Mutating a minibinder against 3-dehydroquinate dehydratase

The target is 3-dehydroquinate dehydratase: MKRFLSISGPNLNLLGQRKTSIYKEASLDEIHSKLMKKATELGVEVDCVQFNSEGDIIDCMQTVPGKYEGVILNAGALAHYSYALRSAIGTMLVPCVEVFISNVYAREDFRHKSVLADVCVGVISGFGANSYVLALEALVNLVKP

The starting minibinder is: QYEFSAAQVRELVRRAFEVLEPFGIGTILFRSVNVRDPEIERAVRELADKFGAELRILDDKTIQFINDGSN

The two are predicted to dock like this:
């Protein structure tokens, strides 16, 4: 059975707990539940992890080859400056889709907002929790024979 | 290595616009698609027209669909 990995980066464990927002946002647990439900519908497995440490994310990515067929990555703020994470993605040889929950940068060149985008097979931004779900679907379809 | 087909692009874009909230702002960028393929070119233009999305062709492998609420 094909397996996929969802990695959420720094501070994303706090989704749905930030009470200063006027919008209800999905918690990370809700995102993981939606991913597991979609994985069942697609006949695949998904593991969901979150790390605040850049180094833990990189170590986790080094376990991907031979275990996972694709990676969903919400790198949080690391997306804007982590060339170490960019290198990890680029050498993994497993397709990675970058996701963002909100799309505050819709009118700007995406390359200026993420140093990870050009080593990923795609970017999905601004669909809330569904950004992750759409990424899983894209990866499953991309790795099928 | 991994490359999105016209059918995969059509289906993902359709599904994205099915889940887009009213007045929502969303973008989908494909970085592994052969823009020079006539079938791909037709598909992306048809999708942009159908959903009223802004289409950006960023290079020969990269396309972006944008719904930013101002269209």
């Amino acid at each position: 059975m094909k397996r996929f990995l969802s990695i959420s980066g720094p501070n994303l464990n706090l989704l749905g707990q930030r009470k200063t927002s006027i919008y209800k946002e999905a918690s990370l647990d809700e995102i993981h539940s939606k991913l597991m439900k979609k994985a069942t519908e697609l006949g695949v497995e998904v593991d969901c992890v979150q790390f605040n440490s850049e180094g833990d994310i990189i170590d986790c990515m080094q376990t991907v080859p031979g275990k996972y067929e694709g990676v969903i990555l919400n790198a949080g703020a690391l997306a804007h400056y982590s060339y170490a994470l960019r290198s990890a993605i680029g050498t993994m040889l497993v397709p990675c889709v970058e996701v963002f929950i909100s799309n505050v940068y819709a009118r700007e060149d995406f390359r200026h907002k993420s140093v990870l985008a050009d080593v990923c097979v795609g970017v999905i931004s601004g669909f809330g929790a569904n950004s992750y779900v759409l990424a899983l679907e894209a990866l499953v379809n991309l790795v099928k024979p | 290595q991994y490359e999105f087909s016209a059918a995969q692009v059509r289906e993902l874009v359709r599904r994205a616009f099915e889940v887009l909230e009213p007045f929502g702002i969303g973008t989908i960028l494909f970085r592994s698609v052969n823009v020079r393929d006539p079938e791909i070119e037709r598909a992306v233009r048809e999708l942009a027209d159908k959903f009223g999305a802004e289409l950006r062709i960023l290079d020969d492998k990269t396309i972006q669909f944008i719904n930013d609420g101002s269209n």

All structures and effects on binding here are computed, not measured, and reflect a prediction model's assessment of the interface.

1. Proline in place of binder Leu29, with glycine in place of Asp68, gives a large predicted loss. Leu29 lies in the binder's first strand, touching target Phe110 and Val123 and hydrogen bonding to Val123 backbone to backbone. The variant has no reliable placement on the target. Proline lacks an amide hydrogen and probably disrupts the strand pairing, whereas loop residue Asp68 only grazes target Arg107. The parent sequence, meaning the best so far, stays unchanged.

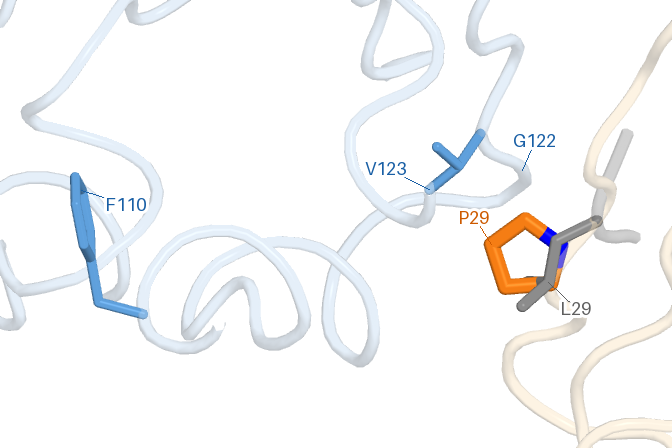
Proline in place of binder Leu29 near target Phe110, Gly122 and Val123, with old side chains gray, new ones orange and target residues blue. Here and below, any dashes link polar atoms that lie close in one sampled model; the text counts only contacts that most of the models share.

2. With tyrosine in place of Phe4 and methionine in place of Leu58, the binder underperforms badly in silico. Phe4, in the N-terminal loop, rests against target Val121 and Leu142, while Leu58 in the second strand just brushes target Arg111. No dependable complex emerges. A hydroxyl may suit Phe4's greasy site poorly, though neither mutation is tested alone.

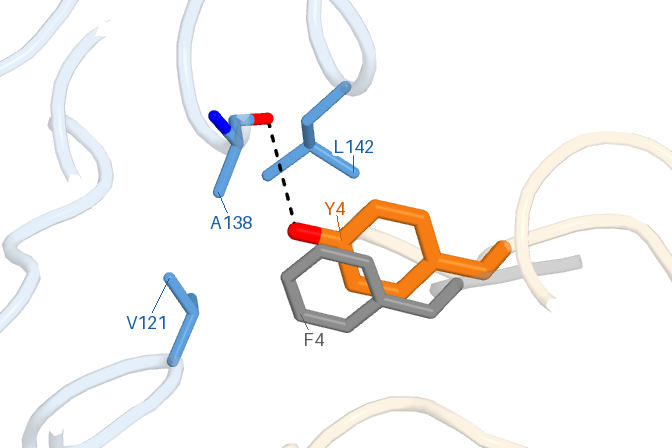
Tyrosine in place of binder Phe4, beside target Val121, Ala138 and Leu142.

3. Asparagine in place of Tyr2, again with tyrosine in place of Phe4, comes out far behind in the prediction. Tyr2 covers target Pro95, Leu142 and Val143, a nonpolar patch that a small amide would fill poorly. The binding mode becomes uncertain, but the shared mutation at position 4 could account for that by itself.

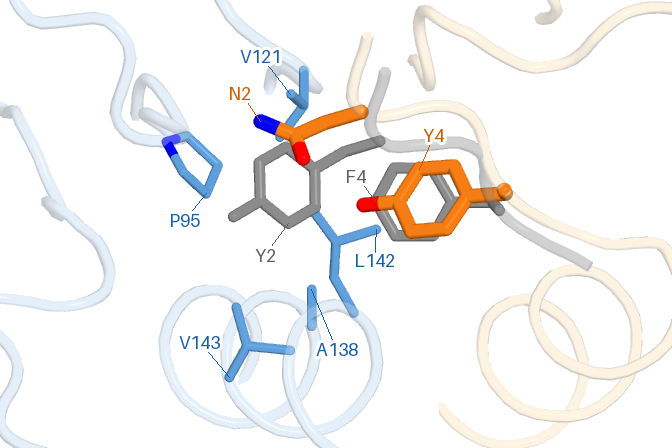
Asparagine and tyrosine in place of binder Tyr2 and Phe4, near target Pro95, Val121 and Leu142.

4. Aspartate in place of Ile25 and glutamate in place of Arg56 leave the prediction about level, and neither is kept. Loop residue Ile25 leans on target Asn103, which aspartate only skims. Arg56, in the second strand, has faint contacts with target Ala106, Arg107 and Glu108, and glutamate has no lasting ones. Both positions seem peripheral in this parent sequence.

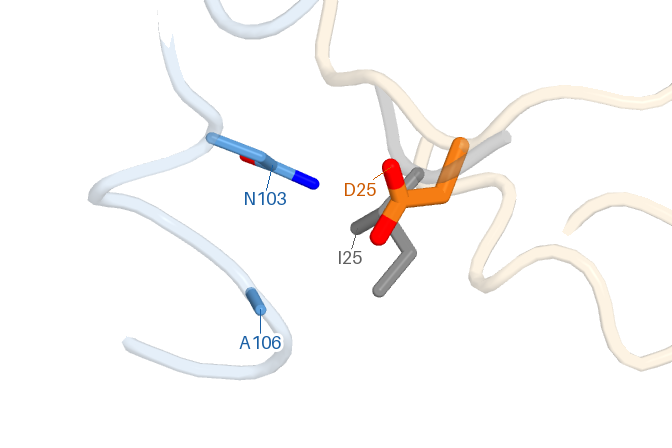
Aspartate in place of binder Ile25, near target Asn103 and Ala106.

5. Leucine in place of Phe4 and valine in place of Leu20 bring a large predicted loss, with no trustworthy bound arrangement. Leu20, just past the first helix, sits against target Phe127. Both replacements are hydrophobic but smaller, so they may fall short of that ring and of target Val121 and Leu142.

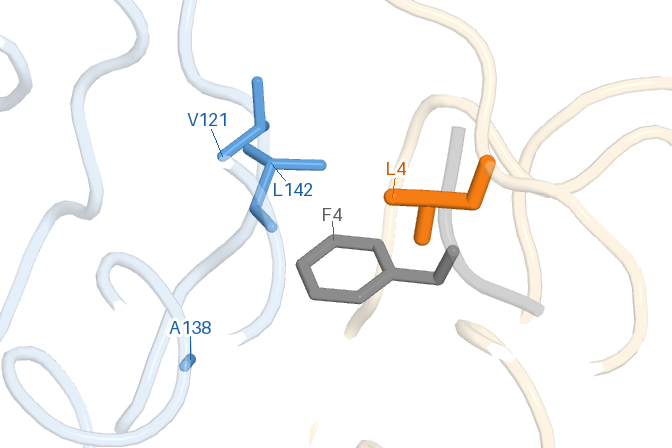
Leucine in place of binder Phe4, beside target Val121, Ala138 and Leu142.

6. Asparagine in place of Ser32 outperforms the parent sequence in silico and is carried forward. Either residue in this loop only grazes target Val121, so direct contact does not explain the result. Elsewhere, binder Phe17 now meets target Phe127 and binder Thr27 hydrogen bonds to target Asn103, suggesting a small shift in how the binder sits.

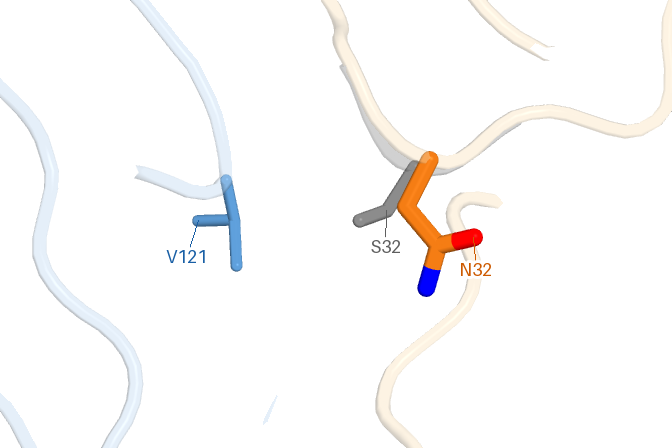
Asparagine in place of binder Ser32, next to target Val121.

7. Histidine in place of Arg31, isoleucine in place of Arg56 and leucine in place of Ile66 together fall far behind in the prediction, leaving the placement unresolved. Loop residue Arg31 hydrogen bonds to the backbone of target Asp118 and Cys120, which the shorter histidine probably cannot reach. In this parent sequence Arg56 also bonds to the backbone of target Arg107, and Ile66 in the third strand touches that residue, so the blame cannot be assigned.

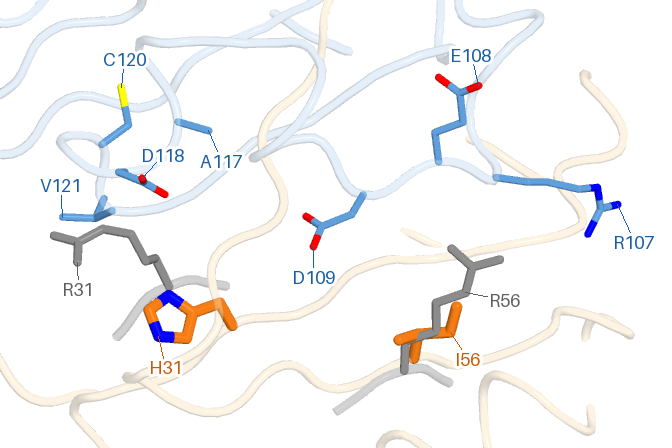
Histidine and isoleucine in place of binder Arg31 and Arg56, overlaid on the parent's pose near target Arg107, Asp118 and Cys120.

8. A large predicted loss follows from leucine in place of Phe4 with asparagine in place of Arg15. From the first helix, Arg15 forms a salt bridge with target Glu137, despite the like charge of target Lys38 nearby. Asparagine is too short and neutral to reproduce it. The complex is not convincingly modelled, though the smaller residue at position 4 may be equally responsible.

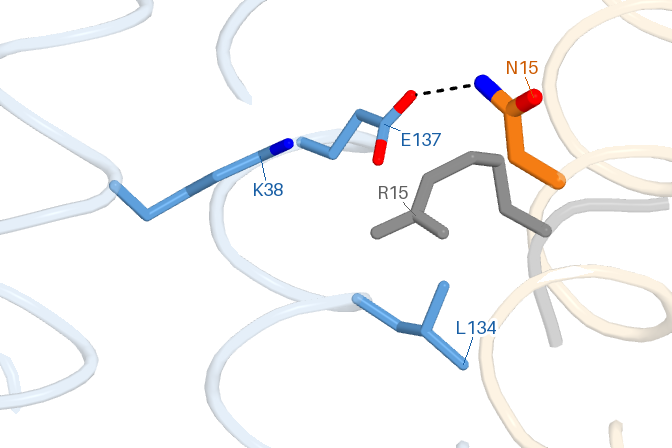
Asparagine in place of binder Arg15, near target Lys38, Leu134 and Glu137.

9. Valine in place of Leu20 and phenylalanine in place of Asn32 underperform by a wide margin in silico. Valine still reaches target Phe127, and the new ring presses on target Val121. However, binder Tyr2, Leu12 and Thr27 lose touch with target Val143, Leu134 and Phe110, respectively. Added bulk at position 32 may buy a local contact at the expense of the overall fit.

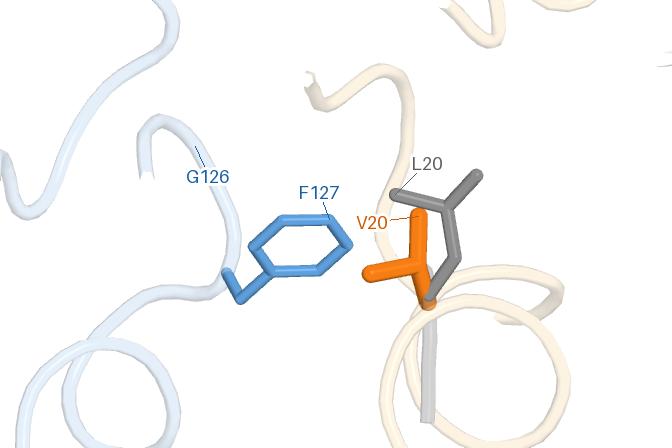
Valine in place of binder Leu20, beside target Gly126 and Phe127.

10. With glutamate in place of Leu58 and lysine in place of Gln64, the design comes out behind in the prediction. Leu58 now lies against target Arg111, but glutamate makes no stable contact despite its complementary charge. Gln64, in the third strand, hydrogen bonds to the backbone of target Glu108, whereas lysine merely brushes target Tyr105. Binder Asp59 also loses its salt bridge to Arg111, and these losses plausibly outweigh the contacts gained elsewhere.

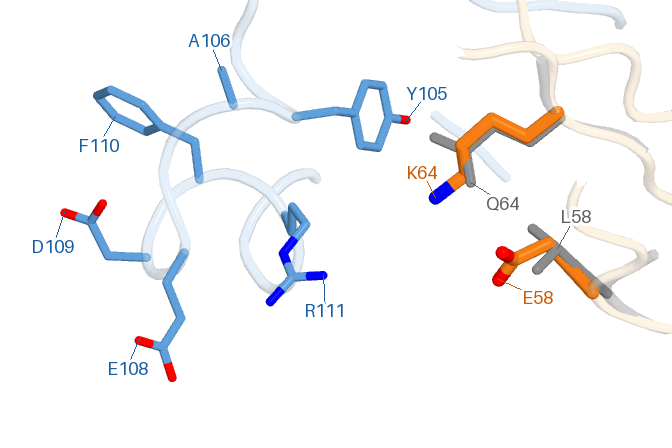
Glutamate and lysine in place of binder Leu58 and Gln64, near target Tyr105, Glu108 and Arg111.

11. Valine in place of Tyr2, methionine in place of Leu12 and threonine in place of Arg15 produce a large predicted loss. Leu12, on the first helix, nestles against target Leu134 and Ala138. Changing it while removing the Tyr2 ring and the Arg15 charge probably disturbs too much at once, and the binder finds no well-defined position.

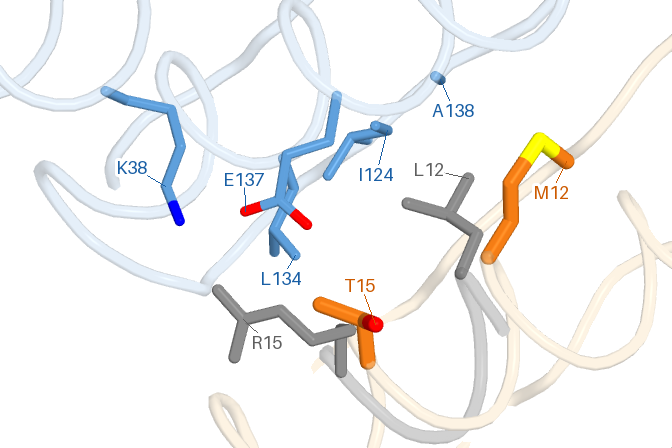
Methionine and threonine in place of binder Leu12 and Arg15, overlaid on the parent's pose near target Leu134, Glu137 and Ala138.

12. Tryptophan in place of Phe17, with methionine in place of Asn32, comes out far behind in the prediction. Phe17 on the first helix sits against target Phe127, which the larger ring hardly reaches. Methionine loses even the light touch on target Val121, and binder Thr27 gives up its hydrogen bond to target Asn103. Either larger side chain could be unsettling the fit.

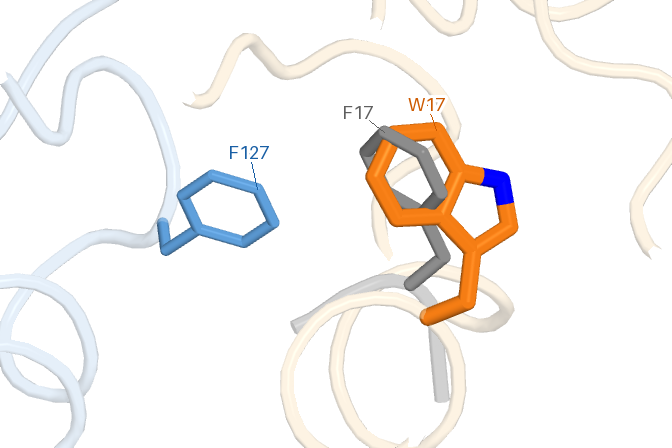
Tryptophan in place of binder Phe17, beside target Phe127.

13. Arginine in place of Leu29 and glutamate in place of Arg56 give a predicted loss. Arginine preserves leucine's contacts with target Phe110 and Val123, including the backbone pairing, but brings positive charge near target Arg111, whose salt bridge to binder Asp59 disappears. Glutamate, tolerated in step 4, now costs a hydrogen bond to the backbone of target Arg107. Either effect may contribute.

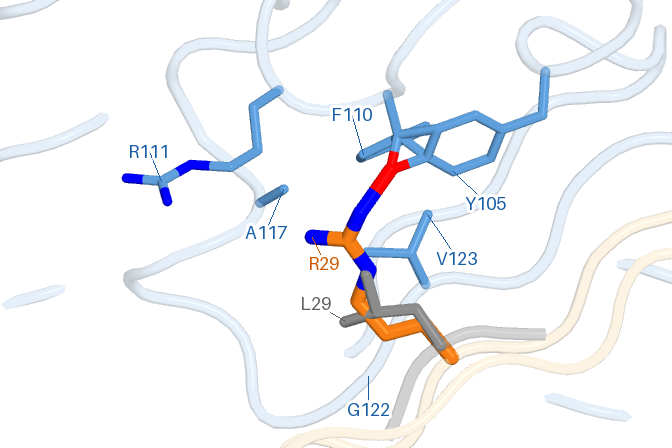
Arginine in place of binder Leu29, near target Phe110, Arg111 and Val123.

14. Valine in place of Phe4 and leucine in place of Ile25 underperform heavily in silico. Valine loses target Val121 and scarcely reaches Leu142. Leucine trades isoleucine's contact with target Ala106 for glancing ones with Asn103 and Gly126. Since position 25 accepted aspartate earlier, the missing ring is the likelier cause.

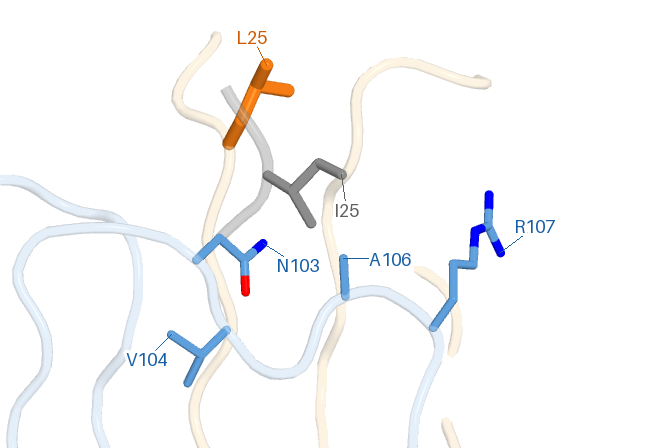
Leucine in place of binder Ile25, near target Asn103 and Ala106.

15. Alanine in place of Gly24 and glutamate in place of Leu29 yield a predicted gain, and both join the parent sequence. Loop position 24 has no persistent target contact either way. Glutamate lets go of target Phe110 but keeps the contact and backbone pairing with Val123, while binder Arg31 shifts its hydrogen bonding to the backbone of target Ala117. Negative charge may suit the neighborhood of target Arg111, although no salt bridge from Glu29 appears, and alanine might instead help by stiffening the loop.

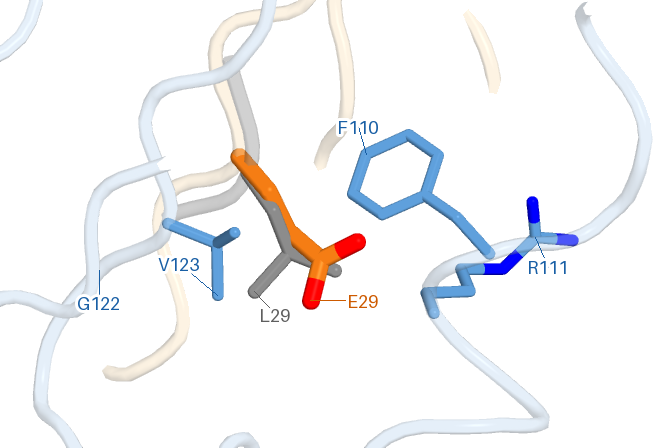
Glutamate in place of binder Leu29, near target Phe110, Arg111 and Val123.

16. With tyrosine in place of Val19 and valine in place of Arg31, the binder lands far behind in the prediction. On the first helix, tyrosine keeps valine's contacts with target Asn130 and Leu134, adds Val133 and hydrogen bonds to Glu137. Yet binder Arg15 no longer lies against Glu137, and Val31, though still paired with the backbone of target Val121, loses Ala117 and Asp118. The new contacts apparently do not repay those losses.

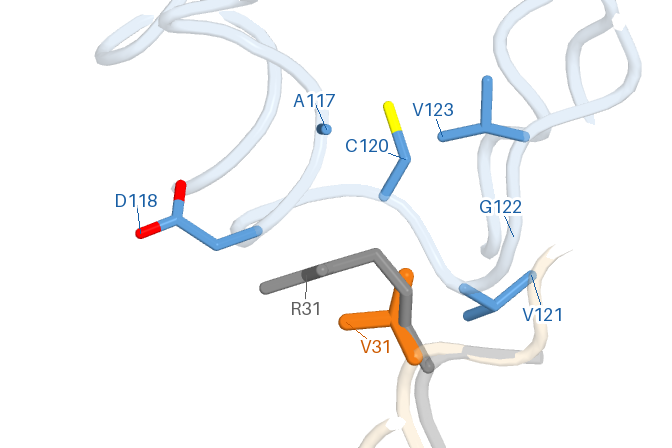
Valine in place of binder Arg31, near target Ala117, Asp118 and Val121.

17. Valine in place of Ile25 makes no clear difference in silico and is not kept. Isoleucine here only skims target Ser125 and Gly126, and valine does the same while also brushing Asn103. Removing a single carbon from so loose a contact seems to matter little.

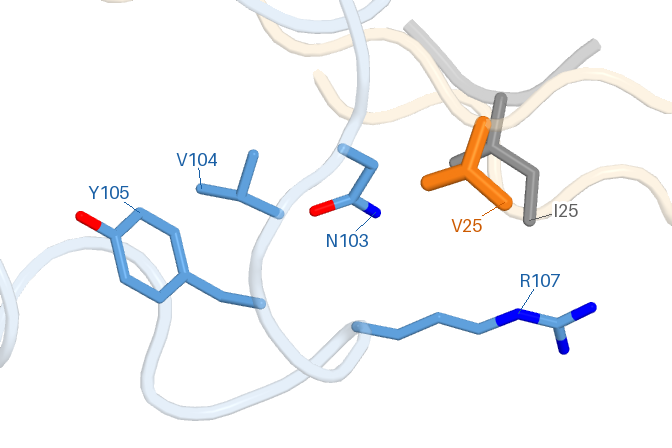
Valine in place of binder Ile25, near target Asn103, Val104, Tyr105 and Arg107.

18. Glutamine in place of Glu11, valine in place of Ile25 and alanine in place of Val44 come out ahead in the prediction, and all are kept. Val25 now rests on target Asn103 and hydrogen bonds to it through the binder's backbone. Position 11, in the first helix, grazes target Asn141 before and after, and position 44, in the second, has no regular target contact. Because valine alone was neutral, the gain appears to need one or both of its companions, for reasons the contacts leave unclear.

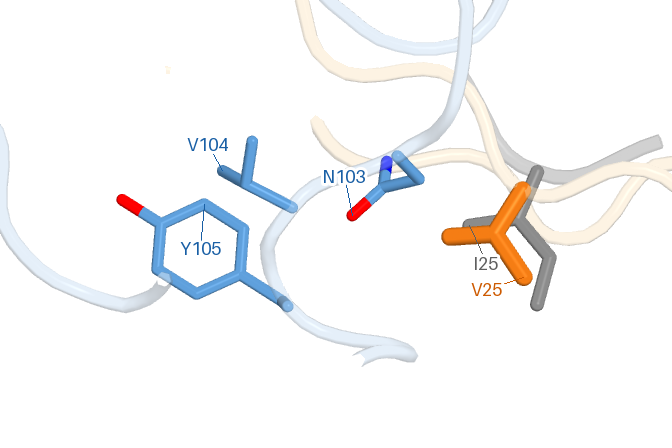
Valine in place of binder Ile25, beside target Asn103, Val104 and Tyr105.

The design from step 18 is the best overall, with a confidently modelled interface and a large predicted gain over the start: QYEFSAAQVRQLVRRAFEVLEPFAVGTIEFRNVNVRDPEIERAARELADKFGAELRILDDKTIQFINDGSN

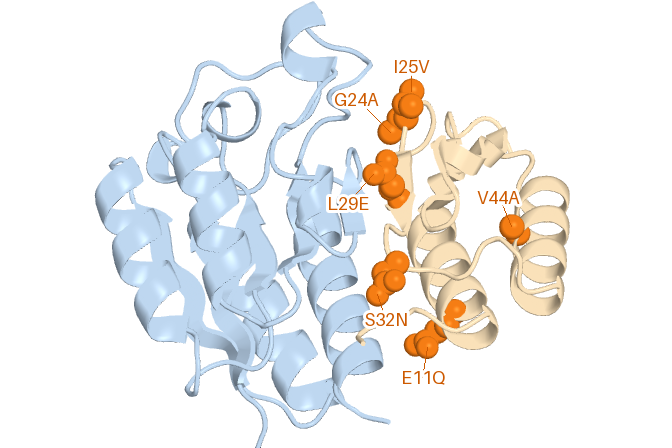
The final complex, with the target pale blue, the binder pale orange and side chains that differ from the start as orange spheres.

The predictions favor a binder that pairs backbones with the target's strand, joining binder Thr27, Glu29 and Arg31 to target Ser125, Val123 and Val121. They favor aromatic Tyr2 and Phe4 over the nonpolar patch around target Pro95, Val121, Leu142 and Val143. Along the first helix and just beyond, hydrophobic Leu12, Ala16, Phe17 and Leu20 cover target Ala138, Leu134 and Phe127, while Gln8 hydrogen bonds to the backbone of target Asn141. Long, positive side chains are preferred at binder position 15, for target Glu137, and at 31, for the backbone around target Ala117. Small, polar asparagine suits position 32, and position 25 appears tolerant.

The predictions argue against proline in the pairing strand, replacing Tyr2, Phe4, Arg15 or Arg31, bulky residues at position 32, and perhaps positive charge at position 29. These cautions all come from combined mutations, so each is an inference about the individual position.